# A minibinder on the helix and sheet of a Uma2 family endonuclease

The surface covered by the binder lay on a Uma2 family endonuclease from Aquificota, where a helix rich in lysine and nonpolar side chains ran beside several strands and their connecting loops. The binder, 67 residues long, laid two helices across it.

Target: MQVKTKLTAEEFFGIYPEESRIELIEGEVYEMPAPSVNHQRVLFYLSRSIHEHLSASKVKGEVFIAPVDVVFSEEIVLQPDIVYLSDLSKVKDRIYGVPDLVVEVASPSTLKRDITDKMKIYEKYGVKEYWIVFPSEKTILVYQLTENGYELFSSAIEKGKVRSKILEGFEINLEEVFGGL

Starting binder: MTEEEQNELARDFLILEAKVLNYLEENGGSSEFQEAIKEEFKDLWDFIQDLFEEEDEEEKKKKKRKR

A model of the two together, with the target as the first chain:
């Protein structure tokens, strides 16, 4: 057997405990770094704001935060920082299927994975909206999936606010996300 | 190009795109012009990602051949 044998999602779950902080990308296993305090702050505030928005609406849906397994295919299992799904039939002990919205809060050790590898995966599998958050640059980029791939829908650098297209009416000021960092 | 340099290039490219598009929107850039600029950034982004994939594939081939 060769080194780095590709795993299916079923094999991956059989080998690693549910509490593991690992991802499966095209059959290869990758470890997730421990988040910094600032990463946790950004993740918490943004997810809380999304949850509060959902609570104010009558639309079905739920927001989840890492660690949670999202199974995109037999060879791709990711743990995005924040996910939103309107179709809760995909939610079991793990999430099986494509979320409507994903947020990645970038860190130095995951930067390439978040902005090249994962961005391509989310685009390919049909995640409708993708947020990349850069805490060091105090920047949020919001992409929408179109016929031509992801296109920038909303962004703010250092100040201002961003908005979501699929979470109608949702917007957040960068000061609310980065102000306490 | 190292992986760290690729990361920084990708981040800086995406942020530059956002800055340019924000300036156009805030300063009355026409929808046609904004779409043209988006298309140019998309073409460059695709090119950059293709270069990263070529480097990753070459690194995998080198590791495989050495083993």
């Amino acid at each position: 057997m060769q080194v780095k044998t590709k795993l299916t999602a079923e094999e991956f779950f059989g080998i690693y405990p549910e509490e593991s902080r690992i991802e499966l990308i095209e059959g290869e296993v990758y470890e997730m770094p421990a988040p910094s305090v600032n990463h946790q702050r950004v993740l918490f505030y943004l997810s809380r704001s999304i949850h509060e928005h959902l609570s104010a609406s009558k639309v079905k849906g739920e927001v989840f935060i890492a660690p949670v397994d999202v199974v995109f295919s037999e060879e791709i299992v990711l743990q995005p920082d924040i996910v939103y799904l309107s179709d809760l039939s995909k939610v079991k002990d793990r999430i099986y299927g494509v979320p409507d919205l994903v947020v990645e809060v970038a860190s130095p050790s995951t930067l390439k994975r978040d902005i090249t590898d994962k961005m391509k995966i989310y685009e390919k599998y049909g995640v409708k909206e993708y947020w990349i958050v850069f805490p060091s640059e105090k920047t949020i980029l919001v992409y929408q999936l179109t016929e031509n791939g992801y296109e920038l829908f909303s962004s703010a650098i250092e100040k201002g606010k961003v908005r979501s297209k699929i979470l109608e009416g949702f917007e957040i000021n960068l000061e609310e996300v980065f102000g306490g960092l | 190009m190292t992986e760290e340099e690729q990361n920084e290039l990708a981040r800086d490219f995406l942020i530059l795109e956002a800055k340019v598009l924000n300036y156009l929107e805030e300063n009355g850039g026409s929808s046609e012009f904004q779409e043209a600029i988006k298309e140019e950034f998309k073409d460059l982004w695709d090119f950059i990602q293709d270069l990263f994939e070529e480097e990753d594939e070459e690194e995998k081939k080198k590791k495989k051949r050495k083993r």

All structures and binding effects described here were computed rather than measured, and may be mistaken. Each mutant was built on the running best and compared with it. Substitutions were always in the binder, and the partners named for them belong to the target.

## The target helix around Lys112 and Ile115

The first mutant combined leucine 14 to lysine, lysine 38 to tryptophan, glutamine 49 to histidine and aspartate 56 to arginine. The old residues had, respectively, packed on Ile115, grazed Leu152, leaned on Lys120 and formed a salt bridge with Lys112. Introducing these substitutions sharply lowered predicted affinity. No reliable complex emerged. A charge against nonpolar Ile115 and an arginine facing Lys112 were both plausible causes.

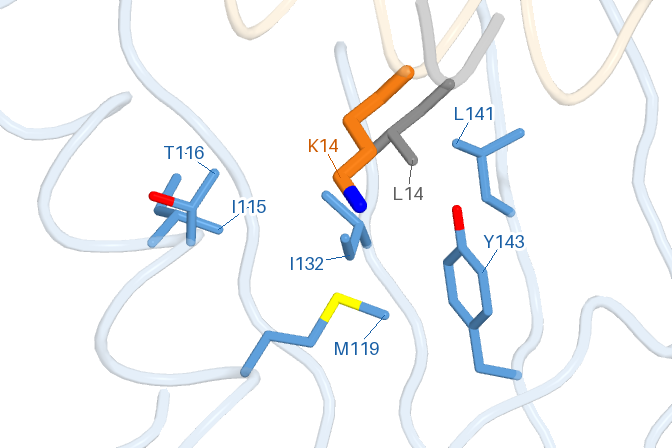
Leucine 14 to lysine near target Ile115, Ile132 and Leu141, with the old side chain gray, the new one orange and target residues blue. In every panel, a dashed line is a polar contact in that particular model; the discussion ignores those that don't recur across predictions.

Next came asparagine 7 to glutamine, glutamate 8 to aspartate, glycine 29 to leucine and aspartate 56 to glutamate. Asn7 had touched Leu111 and Lys112, hydrogen bonding to the latter's backbone; positions 8 and 29 had no steady partner. With these changes, the modelled binder held the target about as firmly. Gln7 kept the packing without the hydrogen bond, Glu56 kept the salt bridge, and binder Lys42 paired with Glu123. Largely conserved interface chemistry probably explained the tie.

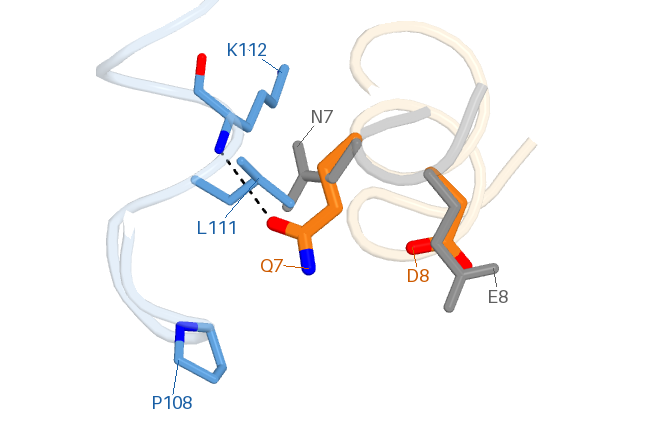
Asparagine 7 to glutamine and glutamate 8 to aspartate, with target Pro108, Leu111 and Lys112.

Asparagine 7 to glutamine returned alongside isoleucine 15 to arginine, asparagine 22 to isoleucine and aspartate 46 to arginine. Ile15 had rested on Phe134, Glu137 and Thr139, Asn22 had hydrogen bonded to Ser155, and Asp46 had lacked a partner. Put simply, the set was predicted to make the binder stick more tightly, and all four substitutions were carried forward. Gln7 preserved asparagine's contacts, Arg15 added a hydrogen bond to Thr139, Ile22 brushed Ser155 through Ile157, and Arg46 formed a salt bridge with Glu123. Placing arginines near target acids probably helped, though no substitution was isolated.

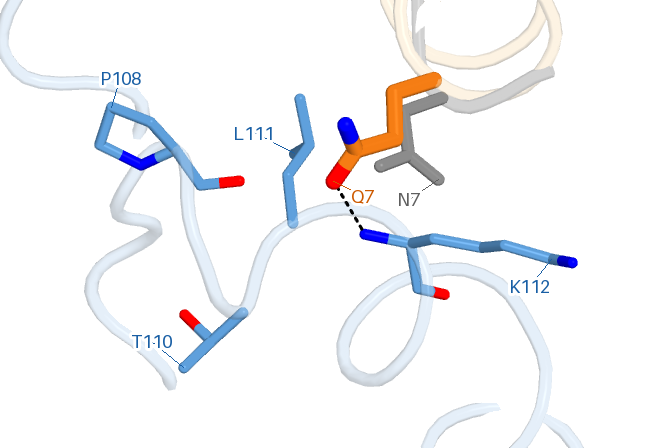
Asparagine 7 to glutamine beside target Pro108, Leu111 and Lys112.

Glutamine 7 to arginine and aspartate 56 to isoleucine altered two partners of Lys112, one bonded to its backbone and the other paired with its charge. With both in place, predicted binding was far weaker than for the running best. The model found no convincing pose, perhaps because a positive charge had arrived near that lysine just as a negative one left.

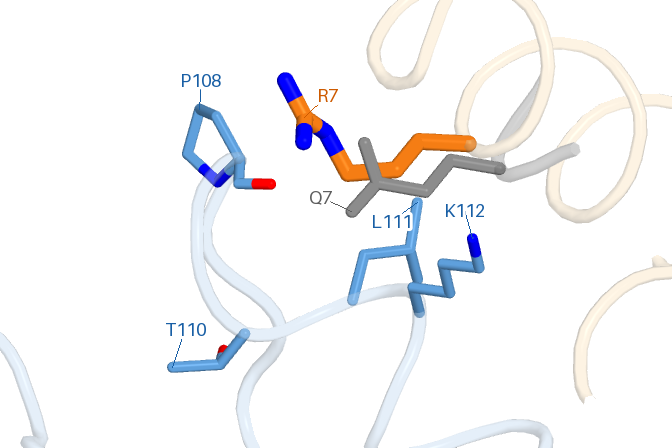
Glutamine 7 to arginine beside target Pro108, Leu111 and Lys112.

Another mutant carried glutamate 3 to aspartate, glutamine 7 to asparagine, leucine 21 to valine and aspartate 56 to glutamate. Leu21 had packed on Leu152, and the other three had engaged Lys112. Introduced into this binder, they were a neutral change for computed binding. Asn7 bonded to the backbones of Pro108 and Lys112, while Val21 only skimmed Leu152. Glu56 lost the salt bridge to Lys112 but Asp3 formed one, which may have compensated.

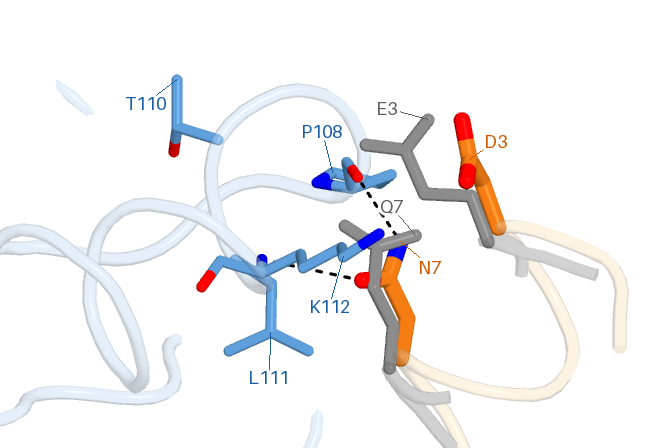
Glutamine 7 to asparagine and glutamate 3 to aspartate, with target Pro108, Leu111 and Lys112.

## The strands and the loop around Asn148

Glutamate 3 to tryptophan, arginine 15 to methionine, leucine 21 to glutamine and arginine 46 to glutamine followed. The old residues had touched Lys112, the patch around Thr139, Leu152 and Glu123, respectively. Predicted binding, given these substitutions, dropped. Trp3 lay on Ser109 and Lys112, and Gln21 still met Leu152, but Met15 could not hydrogen bond to Thr139 and Gln46 had no steady partner. Losing the arginines' polar contacts was a likely cost.

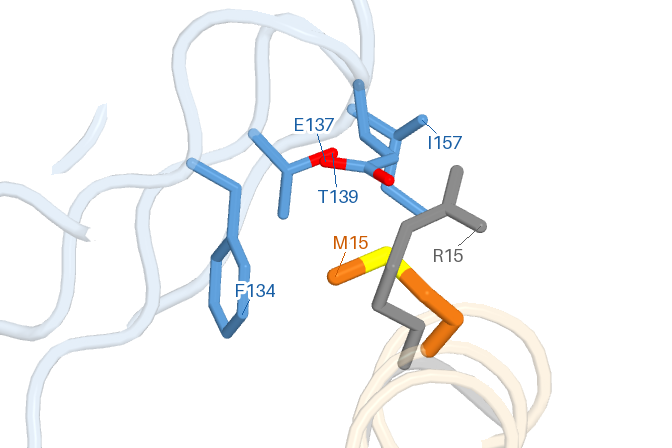
Arginine 15 to methionine near target Phe134, Glu137 and Thr139.

Leucine 14 to histidine and glutamine 49 to asparagine changed the residues resting on Ile115 and Lys120. Introducing the pair greatly lowered expected affinity. No dependable pose remained; a polar ring may have suited the nonpolar patch poorly, or the shorter amide may have fallen out of reach.

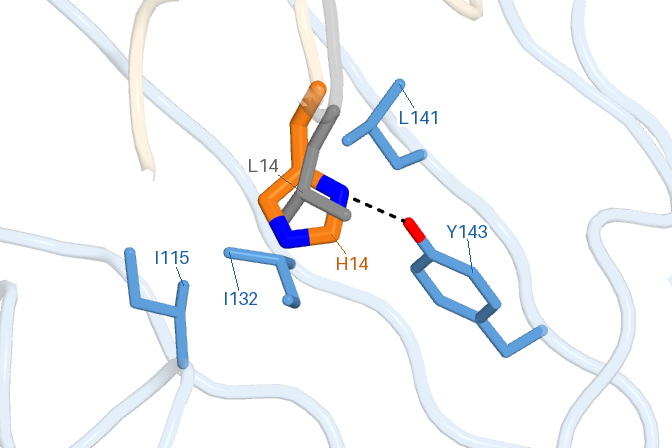
Leucine 14 to histidine among target Ile115, Ile132, Leu141 and Tyr143.

Lysine 42 to methionine was paired with tryptophan 45 to histidine. Lys42 had only grazed the region from Thr146 to Glu151, and Trp45 had packed on Ile115 and Met119. With these substitutions, the binder held the target more firmly in the model and became the running best. Met42 settled along Asn148, Gly149, Tyr150 and Glu151, while His45 packed on Met119 and hydrogen bonded to Tyr143. A flexible, uncharged chain apparently fitted the loop, and the smaller ring offered tyrosine a polar partner, though their contributions could not be separated.

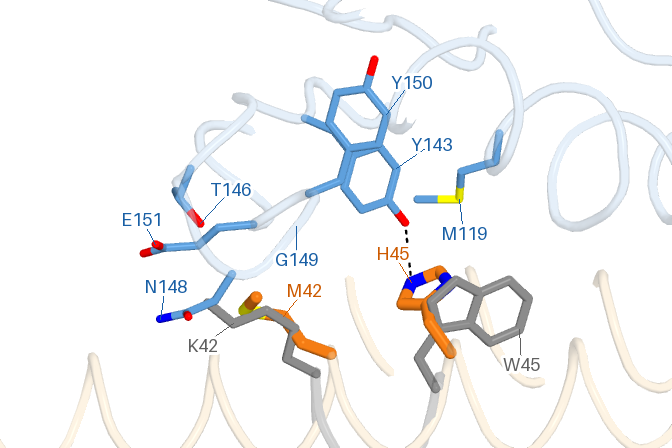
Lysine 42 to methionine and tryptophan 45 to histidine, with target Met119, Tyr143 and Asn148 through Glu151.

Arginine 11 to glutamine, leucine 14 to phenylalanine, phenylalanine 52 to tyrosine and lysine 60 to tryptophan came together. Arg11 had lain on Phe134 and Glu137, and Leu14 now nestled among Leu111, Ile115, Ile132 and Leu141. Phe52 had covered Lys112 and Thr116, and Lys60 had paired with Glu28. In short, the changes were predicted to make the binder stick far less tightly. It had no trustworthy placement; crowding at position 14 was one possible reason.

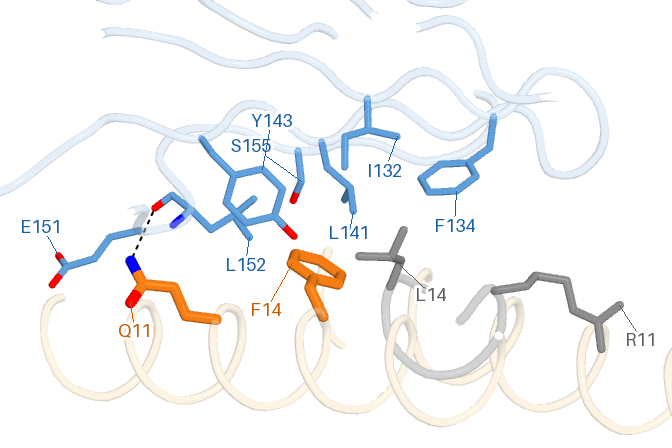
Leucine 14 to phenylalanine and arginine 11 to glutamine, with target Ile132, Phe134, Leu141 and Tyr143.

## Between Lys120 and Leu152

The next mutant held glutamate 3 to arginine, glutamate 17 to aspartate, lysine 38 to tyrosine and glutamine 49 to isoleucine. Glu3 and Lys38 had formed salt bridges with Lys112 and Glu151, while Glu17 and Gln49 had hydrogen bonded to Tyr143 and the Ile115 backbone. With these in place, computed binding was much weaker than for the running best. The pose became uncertain, plausibly because so many polar pairings were disturbed together.

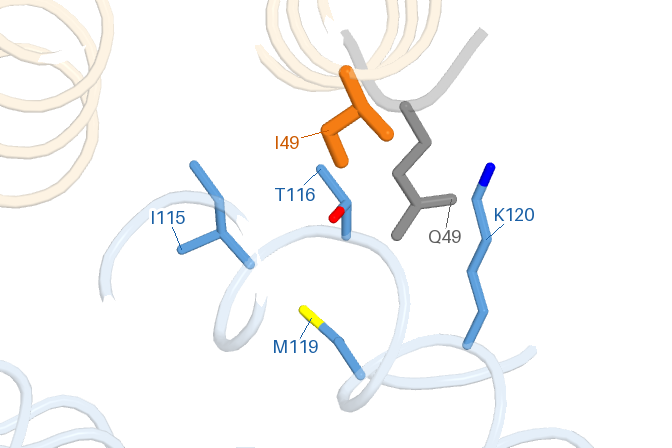
Glutamine 49 to isoleucine near target Ile115, Thr116 and Lys120.

Glutamate 3 to aspartate and leucine 21 to valine shortened the partner of Lys112 and a residue packed on Leu152 and Ser154. Introduced together, they were neutral for predicted binding. Asp3 scarcely reached Lys112, and Val21 kept only Leu152, suggesting that both positions had some slack.

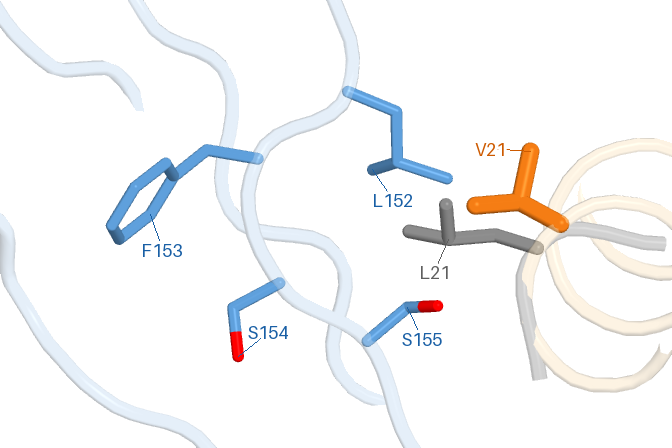
Leucine 21 to valine beside target Leu152 and Ser154.

Glutamate 3 to aspartate was then joined by glutamate 17 to glutamine, glutamine 49 to serine and arginine 67 to glutamine. The first three had engaged Lys112, Tyr143 with Leu152, and the helix at Ile115; Arg67 had no steady contact. Modelled binding, given this set, dropped steeply. Asp3 kept the salt bridge, and Gln17 still bonded to Tyr143 but lost its packing. Ser49 bonded to Lys120 instead of the Ile115 backbone, and binder His45 lost its hydrogen bond to Tyr143. The changes at 17 and 49 probably unsettled this network.

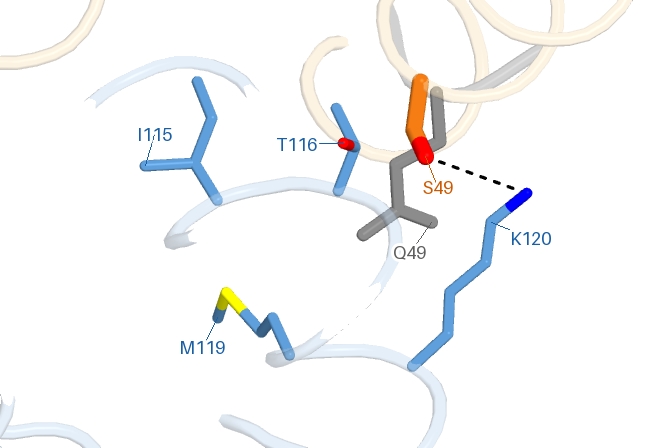
Glutamine 49 to serine near target Ile115, Thr116 and Lys120.

## The charged rim and the patch around Tyr143

Glutamate 3 to aspartate also accompanied lysine 19 to phenylalanine, aspartate 56 to asparagine and arginine 67 to lysine. Both acids had paired with Lys112, Lys19 had rested on Ile157, and Arg67 had been free. Introducing these substitutions markedly lowered predicted affinity. No credible complex formed. Since Asp3 had been tolerated, suspicion fell on the lost charge at 56 or the ring at 19.

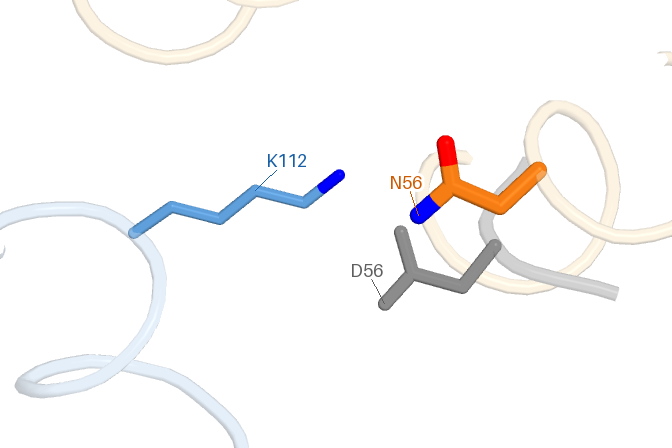
Aspartate 56 to asparagine beside target Lys112.

Glutamate 17 to methionine and phenylalanine 52 to leucine replaced a hydrogen bond partner of Tyr143 and the ring over Lys112 and Thr116. With them, the modelled binder held the target far less firmly. Leu52 kept the same neighbours, but Met17 touched only Leu152. Binder Leu14 and Ala18 also lost contacts with the strands, suggesting that Glu17 had helped seat the first helix.

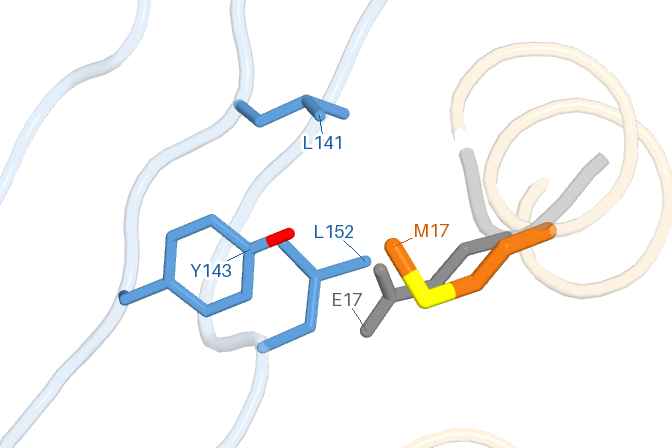
Glutamate 17 to methionine near target Leu141, Tyr143 and Leu152.

Glutamate 3 to serine and arginine 46 to leucine changed the salt bridge partners of Lys112 and Glu123; Arg46 had also bonded to the Asn148 backbone. Put simply, the pair was expected to make the binder stick less tightly. Neither new residue found a steady partner, so the lost charge pairs were the likely reason.

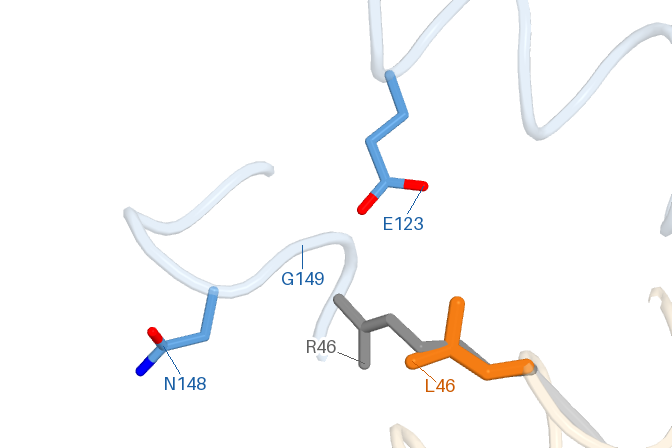
Arginine 46 to leucine near target Glu123, Asn148 and Gly149.

Leucine 14 to methionine, arginine 15 to leucine, isoleucine 48 to tyrosine and aspartate 56 to glycine were combined. Leu14 had filled the nonpolar patch, Arg15 had bonded to Glu137 and Thr139, Ile48 had grazed Ile115, and Asp56 had paired with Lys112. With these in place, predicted binding was far weaker than for the running best. No pose was reliable; lost polar contacts, altered packing and a helix-weakening glycine could each have contributed.

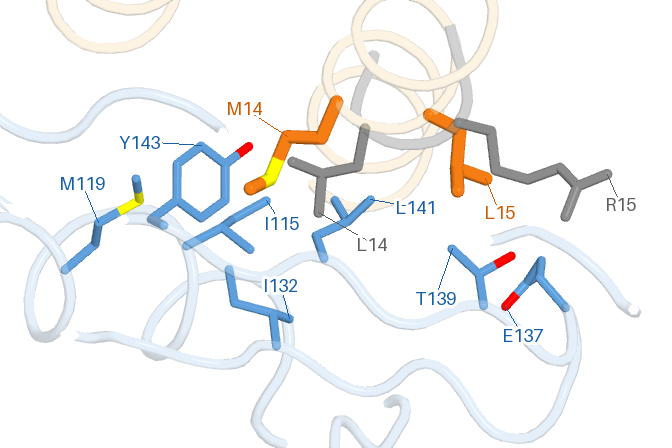
Leucine 14 to methionine and arginine 15 to leucine, with target Ile115, Ile132, Glu137, Thr139 and Leu141.

## The whole interface

The best design was the mutant that added Met42 and His45 to the earlier Gln7, Arg15, Ile22 and Arg46. It was predicted to bind far better than the starting design, with a confidently modelled interface.

Final binder: MTEEEQQELARDFLRLEAKVLIYLEENGGSSEFQEAIKEEFMDLHRFIQDLFEEEDEEEKKKKKRKR

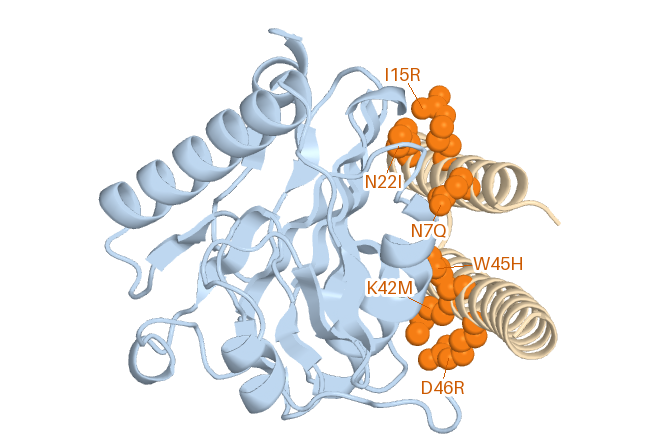
The final complex, with the target pale blue, the binder pale orange and side chains differing from the start as orange spheres.

The predictions favored a nonpolar centre ringed by matched polar groups, although substitutions always came in sets, so individual roles remained inferences. On the binder's first helix, they favored leucine at 14 against Leu111, Ile115, Ile132 and Leu141, an amide at 7 for the backbone around Lys112, arginine at 15 for Glu137 and Thr139, and glutamate at 17 for Tyr143. On the second, they favored methionine at 42 along the Asn148 loop, histidine at 45 for Tyr143, arginine at 46 for Glu123, glutamine at 49 for the Ile115 backbone and an acid at 56 near Lys112.

Either acid served at binder position 3, and valine was tolerated at 21. The changes to avoid were replacing Leu14, Glu17 or Gln49, removing the charge at 46 or 56, and placing new positive charges beside target Lys112.